The target is a bacterial chemoreceptor zinc-binding domain-containing protein: MNDSEKKEKINAAISAHFAWFGRIKNAIATGKSEFNPDVVKADSKCEFGQWIYSDMRGMCPNEKVFQDIRTTHAEFHKLASEALSMALSGQQAAATNEIAPSGKLTILSGKLVLLLRQL

The starting design is a 91-residue minibinder: QLSPERRAEIFASFVDLLARISEHWERFSREERDLFAAFAEIVAIAQLNPELGLRRLRRNFSEEDFEAIKRIAERVGLDPDRFERAFRALQ

Predicted starting complex, target first:
């Protein structure tokens, strides 16, 4: 993979993770979502997750960077699934707290973006 | 003077902007995607360290960069004046 292709995949991953804030916010507002929390929980199904579990390991400067990306991304999916589930079950305040400033999902989003700079 | 709470509200609004723009990712040029990623990095830094995020915004995000973000927002149906007001509040 050349540097241009890598940059494009990193940029797409950043975009995809910010999209979850909009999806969760919409679920909070409407009580509905086209996304199934059980499917969202799986970190291997999205395009970035497929990259993590295919050839990303050999592209990282060391094993720690790879594991930090993998585990942060997995935790992001876990928390996104939980926030979505809260929104769909009438727990709108709890879901809002996850995506608020200093919320758990918001912090993980920042960590993941900074980790992606190391690729 | 900008309170910590007001600063957090403004950076939260930029998360909303990025979320809305990301829904239209397939429609953007490489240059627009690069600009999106640069802005997203600043917003992400601000989630962890708001003072550092603000310094990075002021140092690394030019007036021309902001005008380009406004054009992207307008093209996807977002209100560019809302983003202008938020950006100016951080200056």
């Amino acid at each position: 993979m050349n540097d241009s292709e890598k940059k494009e995949k990193i940029n797409a991953a950043i975009s995809a993770h910010f999209a979850w804030f909009g999806r969760i916010k919409n679920a909070i507002a409407t009580g509905k979502s086209e996304f199934n929390p059980d499917v969202v929980k799986a970190d291997s199904k999205c395009e970035f997750g497929q990259w993590i579990y295919s050839d990303m390991r050999g592209m990282c400067p060391n094993e720690k960077v790879f594991q930090d990306i993998r585990t942060t991304h997995a935790e992001f999916h876990k928390l996104a699934s939980e926030a979505l589930s809260m929104a769909l079950s009438g727990q709108q305040a709890a879901a809002t707290n996850e995506i608020a400033p200093s919320g758990k999902l918001t912090i993980l989003s920042g960590k993941l973006v900074l980790l992606l700079r190391q690729l | 003077q900008l309170s910590p709470e007001r600063r957090a509200e403004i950076f939260a609004s930029f998360v909303d902007l990025l979320a809305r723009i990301s829904e239209h990712w397939e429609r953007f040029s490489r240059e627009e995607r690069d600009l999106f990623a640069a802005f997203a990095e600043i917003v992400a830094i601000a989630q962890l360290n708001p003072e550092l995020g603000l310094r990075r915004l002021r140092r690394n995000f030019s007036e021309e960069d902001f005008e380009a973000i406004k054009r992207i927002a307008e093209r996807v149906g977002l209100d560019p004046d809302r983003f202008e007001r938020a950006f100016r509040a951080l200056q």

The site is a mostly helical surface. The binder's first helix lies along target N11 to K25, while its second runs from target S4, K7 and E8 across to the stretch from T106 to R117. All structures and changes in binding described here are predictions, not measurements. Edited residues always belong to the binder.

Problem: A37 in the second helix rests against target N11. What does A37->G do?

Solution: It gives a predicted gain and becomes the current lead. The glycine backbone hydrogen-bonds to target R117, perhaps because removing the methyl group allows a closer approach.

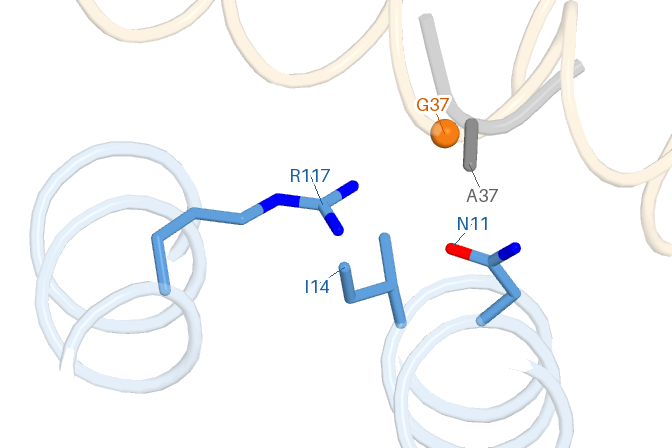
A37->G with target N11, I14 and R117; the old side chain is gray, the new one orange and the target blue. Here and below, any dashes link polar atoms that lie close in one sampled model; the text goes by what most predictions agree on, which may be fewer bonds.

Problem: In the first helix, S22 hydrogen-bonds to target S15 and contacts F18 and A19. In the second, I45 grazes target L114. How do S22->N and I45->F fare together?

Solution: The predicted loss is large. N22 still bonds to target S15 and F45 reaches L114, but binder G37 loses its bond. Either bulkier residue may shift the fit.

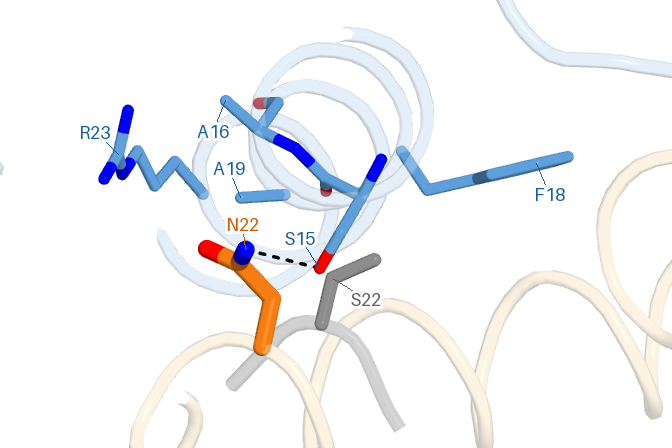
S22->N with target S15, F18 and A19.

Problem: L18 in the first helix sits against target F18, and I45 again skims target L114. What about L18->Y with I45->K?

Solution: This design is expected to be a much weaker binder. Both new residues contact those same partners, but binder S22 loses its hydrogen bonds. Polar groups may suit these hydrophobic spots poorly, though the pair cannot separate their effects.

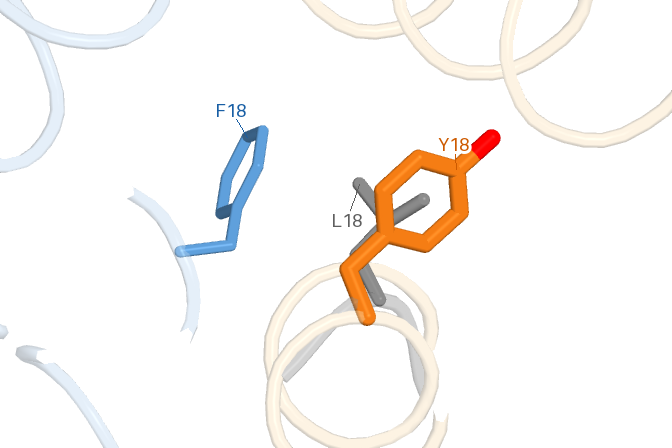
L18->Y with target F18.

Problem: A38 in the second helix only brushes target R117. What follows from A38->D?

Solution: A predicted gain makes this the current lead. D38 forms a salt bridge with target R117, and that charge pairing probably outweighs the backbone bond that binder G37 gives up.

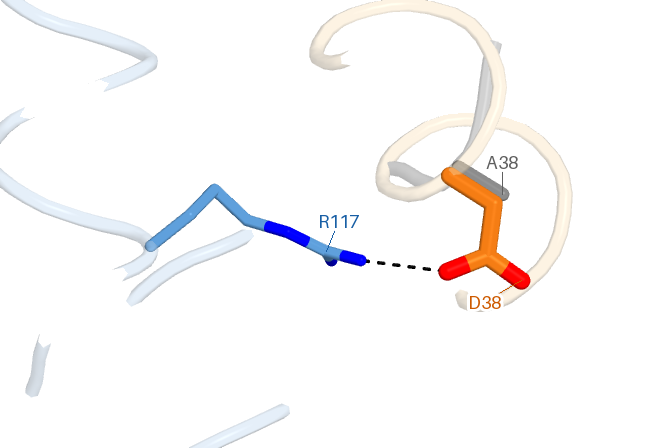
A38->D with target R117.

Problem: V15 in the first helix leans on target F18 and F21. How does V15->I compare?

Solution: Predicted binding is about the same, so the current lead stays. I15 contacts target F21 but no longer F18, and its extra carbon seems to add little.

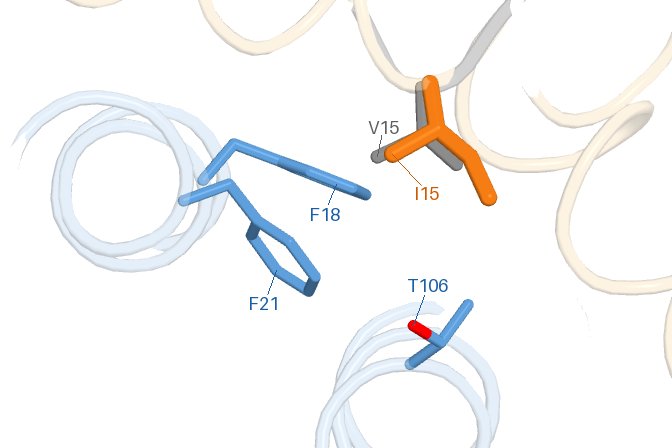
V15->I with target F18, F21 and T106.

Problem: L18 lies against target F18. Does L18->I matter?

Solution: Hardly, by prediction, and the edit is not kept. Isoleucine touches the same ring, suggesting that either aliphatic shape serves.

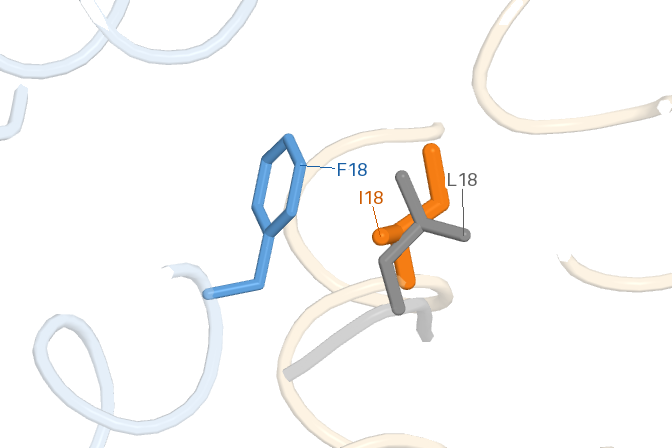
L18->I with target F18.

Problem: A19 in the first helix lightly touches target F18, F21 and G22. What does A19->E bring?

Solution: No clear predicted change results, and A19 stays. E19 lies against target F21, hydrogen-bonds to the G22 backbone and forms a salt bridge with K25. The cost of shedding water from a carboxylate may cancel these additions.

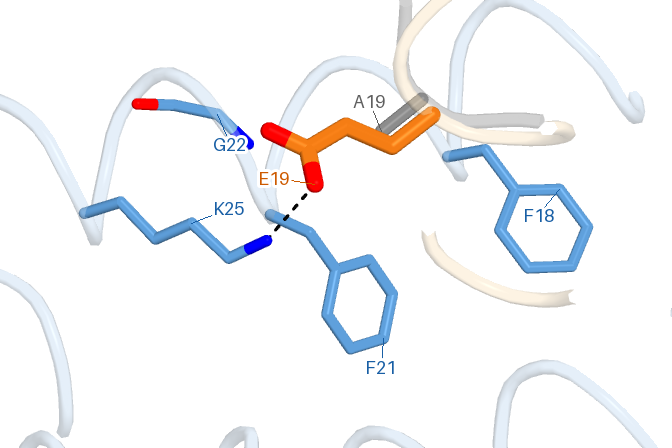
A19->E with target F18, F21, G22 and K25.

Problem: V15 contacts target F18 and F21, while Q47 in the second helix skims target T106, I107, S109 and G110. What happens with V15->I plus Q47->I?

Solution: The design is expected to be a stronger binder, and both edits enter the current lead. I15 meets target F21, and I47 settles against T106 and I107. Since V15->I alone was neutral, the likely source is I47, whose hydrocarbon suits those branched neighbours.

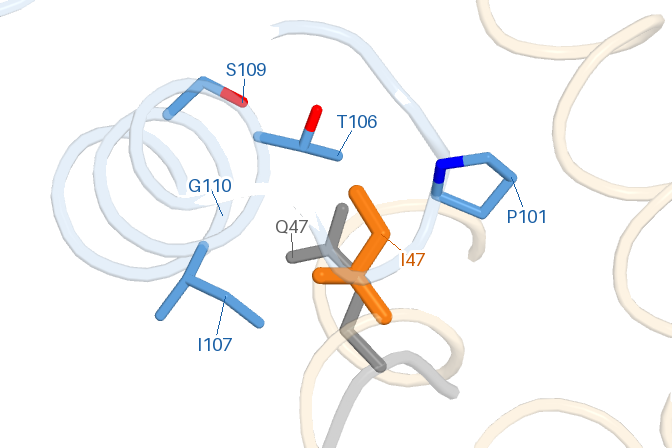
Q47->I with target T106, I107, S109 and G110.

Problem: D34 in the second helix touches target K7 and lies near the similarly charged E8. What comes of D34->N?

Solution: The prediction stays level, and D34 remains. N34 removes the charge and hydrogen-bonds to target N11, but binder R30 loses contacts with target S4 and E8, possibly offsetting this.

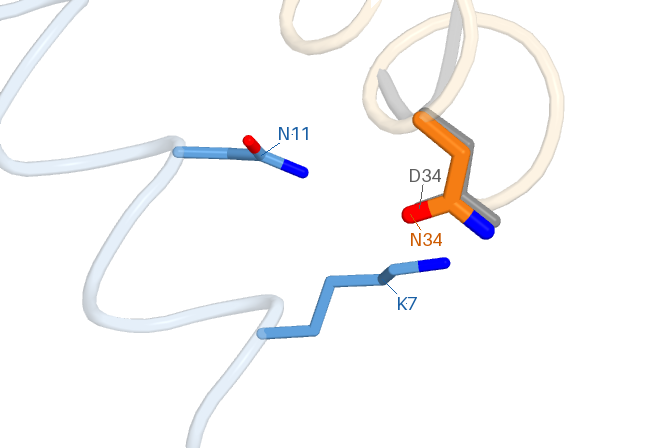
D34->N with target K7 and N11.

Problem: A19 is still in light contact with target F18, F21 and G22. How about A19->S?

Solution: Expected binding barely moves, leaving the current lead in place. Serine hydrogen-bonds to the backbone of target F18 and G22, perhaps merely replacing bonds to water.

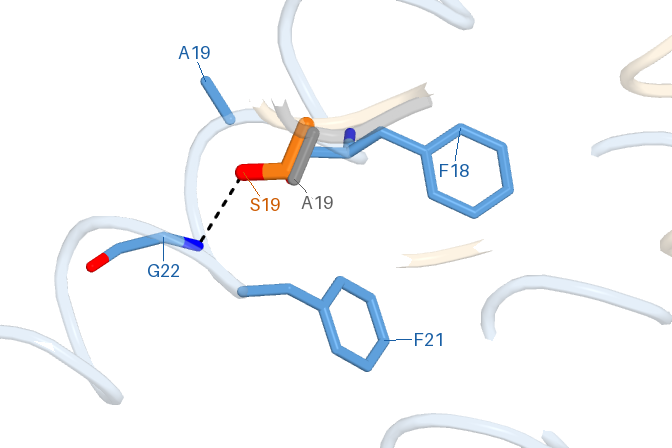
A19->S with target F18, A19, F21 and G22.

Problem: E51 in the third helix has no lasting contact with the target. What is the effect of E51->S?

Solution: The edit is predicted to be neutral and is dropped. Serine makes no stable contact either, which probably explains it.

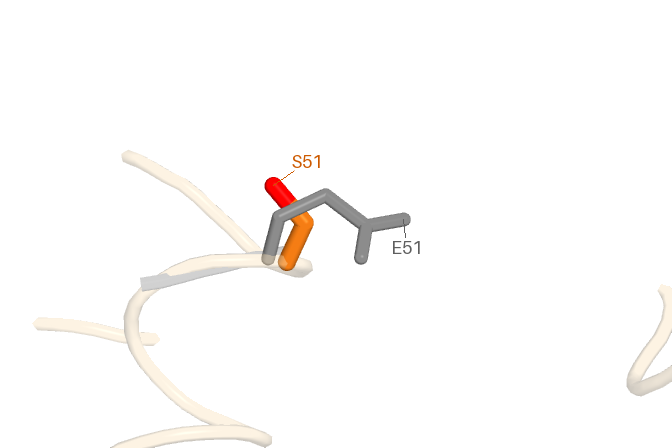
E51->S, with no target residue near enough to draw.

Problem: L18 continues to touch target F18. What does L18->Y do alone?

Solution: It brings a large predicted loss. Y18 still meets target F18, but binder A12 parts from target P101, and binder F36 from target I14 and S15. The larger ring may wedge the surfaces apart, and could account for the earlier loss alongside I45->K.

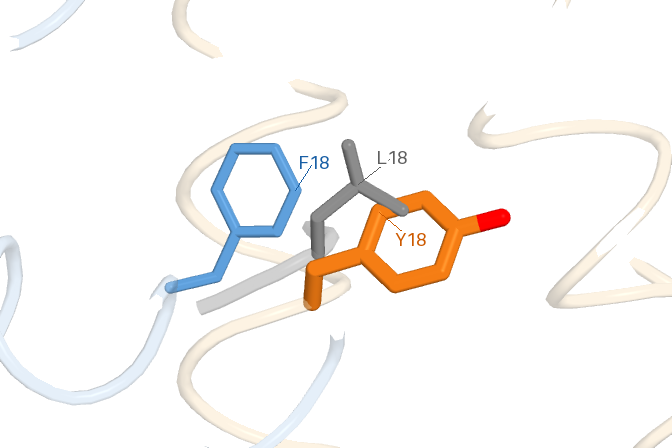
L18->Y with target F18.

Problem: F36 in the second helix covers target I14 and S15. How does F36->D fare?

Solution: A weaker binder is expected. D36 holds no steady contact, probably because a short, charged side chain cannot replace a ring's nonpolar surface.

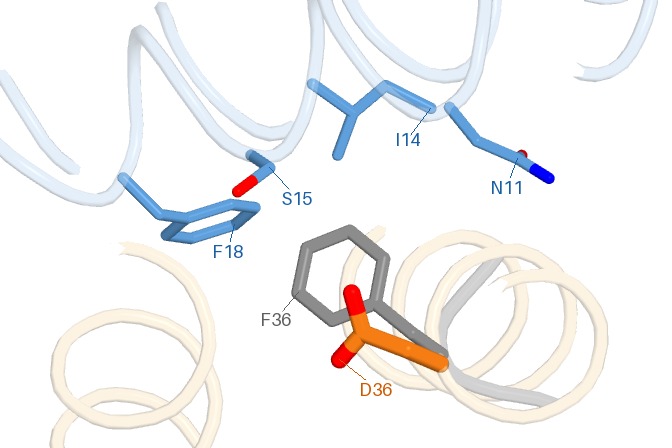
F36->D with target N11, I14, S15 and F18.

Problem: W25 in the first helix spans target N11, A12 and S15, and I47 rests on target T106 and I107. What results from W25->Y with I47->Y?

Solution: The outcome is a large predicted loss. Both tyrosines keep those partners and add backbone hydrogen bonds, Y25 to target A12 and Y47 to target P101. Binder L48 leaves target K111, but the contacts explain little, and neither edit is isolated.

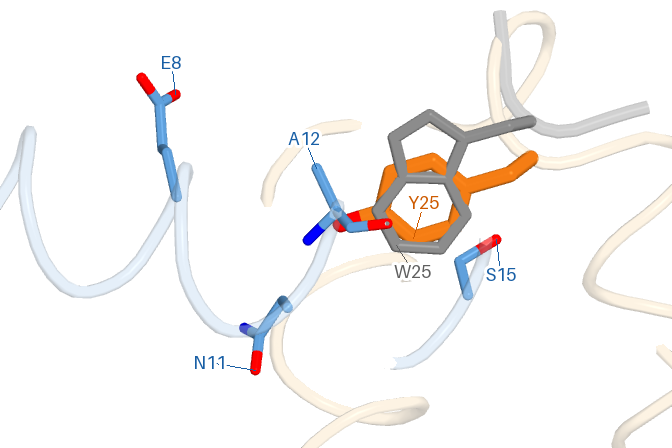
W25->Y with target E8, N11, A12 and S15.

Problem: A19 grazes target F18, F21 and G22, and S22 sits against target S15 and A19. What about A19->H with S22->L?

Solution: Expect a much weaker binder. H19 contacts target F18 and F21, and L22 adds F18, while binder A12 and R30 lose contacts. Crowding is plausible, though position 19 accepted the longer glutamate, and either edit could be responsible.

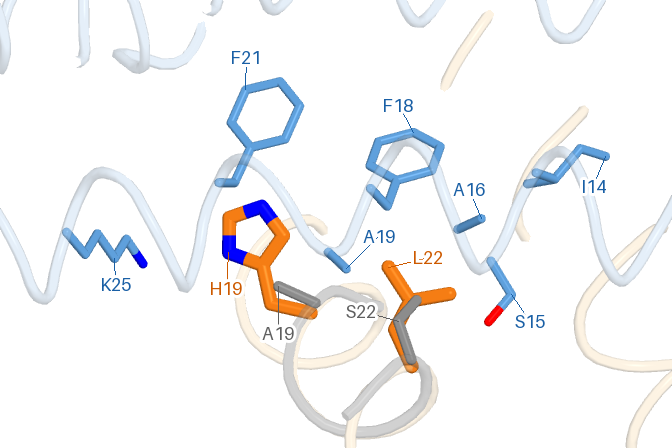
S22->L and A19->H with target S15, F18, A19 and F21.

Problem: S22 contacts target S15 and A19, while G37 lightly touches target N11 and R117. What do S22->G and G37->A do?

Solution: Predicted binding is essentially unchanged, and neither edit is kept. Both new residues only skim the same partners. Glycine at 37 may matter less once D38 engages target R117, or the two edits may offset each other.

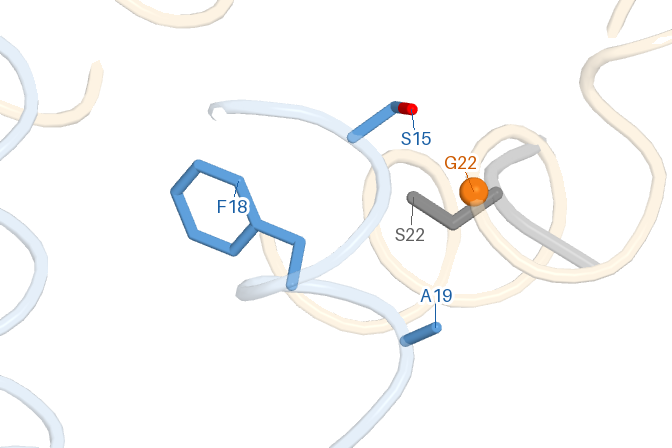
S22->G with target S15, F18 and A19.

The best design carries V15->I, A37->G, A38->D and Q47->I, and is expected to be a much stronger binder than the start, with a confidently predicted interface: QLSPERRAEIFASFIDLLARISEHWERFSREERDLFGDFAEIVAIAILNPELGLRRLRRNFSEEDFEAIKRIAERVGLDPDRFERAFRALQ

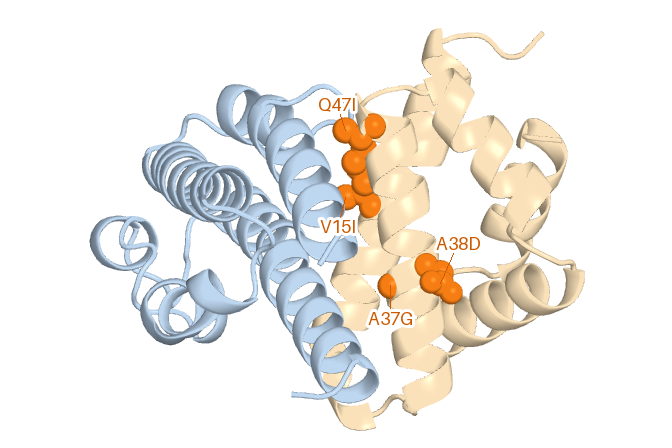
The final complex, with the target pale blue, the binder pale orange and the changed side chains as orange spheres.

For this target, the predictions favor a close nonpolar fit flanked by matching charges. On the binder, they favor valine or isoleucine at 15 against target F21, leucine or isoleucine at 18 against target F18, phenylalanine at 36 over target I14, and isoleucine at 47 against target T106 and I107. Binder W25 covers target N11, A12 and S15, while binder A44, I45 and L48 line target I107 to L114, though none of these is tested alone.

Among the charges, binder D38 joins E41 in pairing with target R117. Binder D16 meets target K25, and binder R30 and R33 meet target E8. Small residues appear to suit binder positions 22 and 37.

The predictions argue against tyrosine at 18 and aspartate at 36. Less certainly, since they come only in pairs, they also disfavor larger residues at 22, histidine at 19, tyrosine at 25 or 47, and phenylalanine or lysine at 45. Extra hydrogen bonds at 19 or 34 bring no predicted gain, so a new contact is not enough by itself.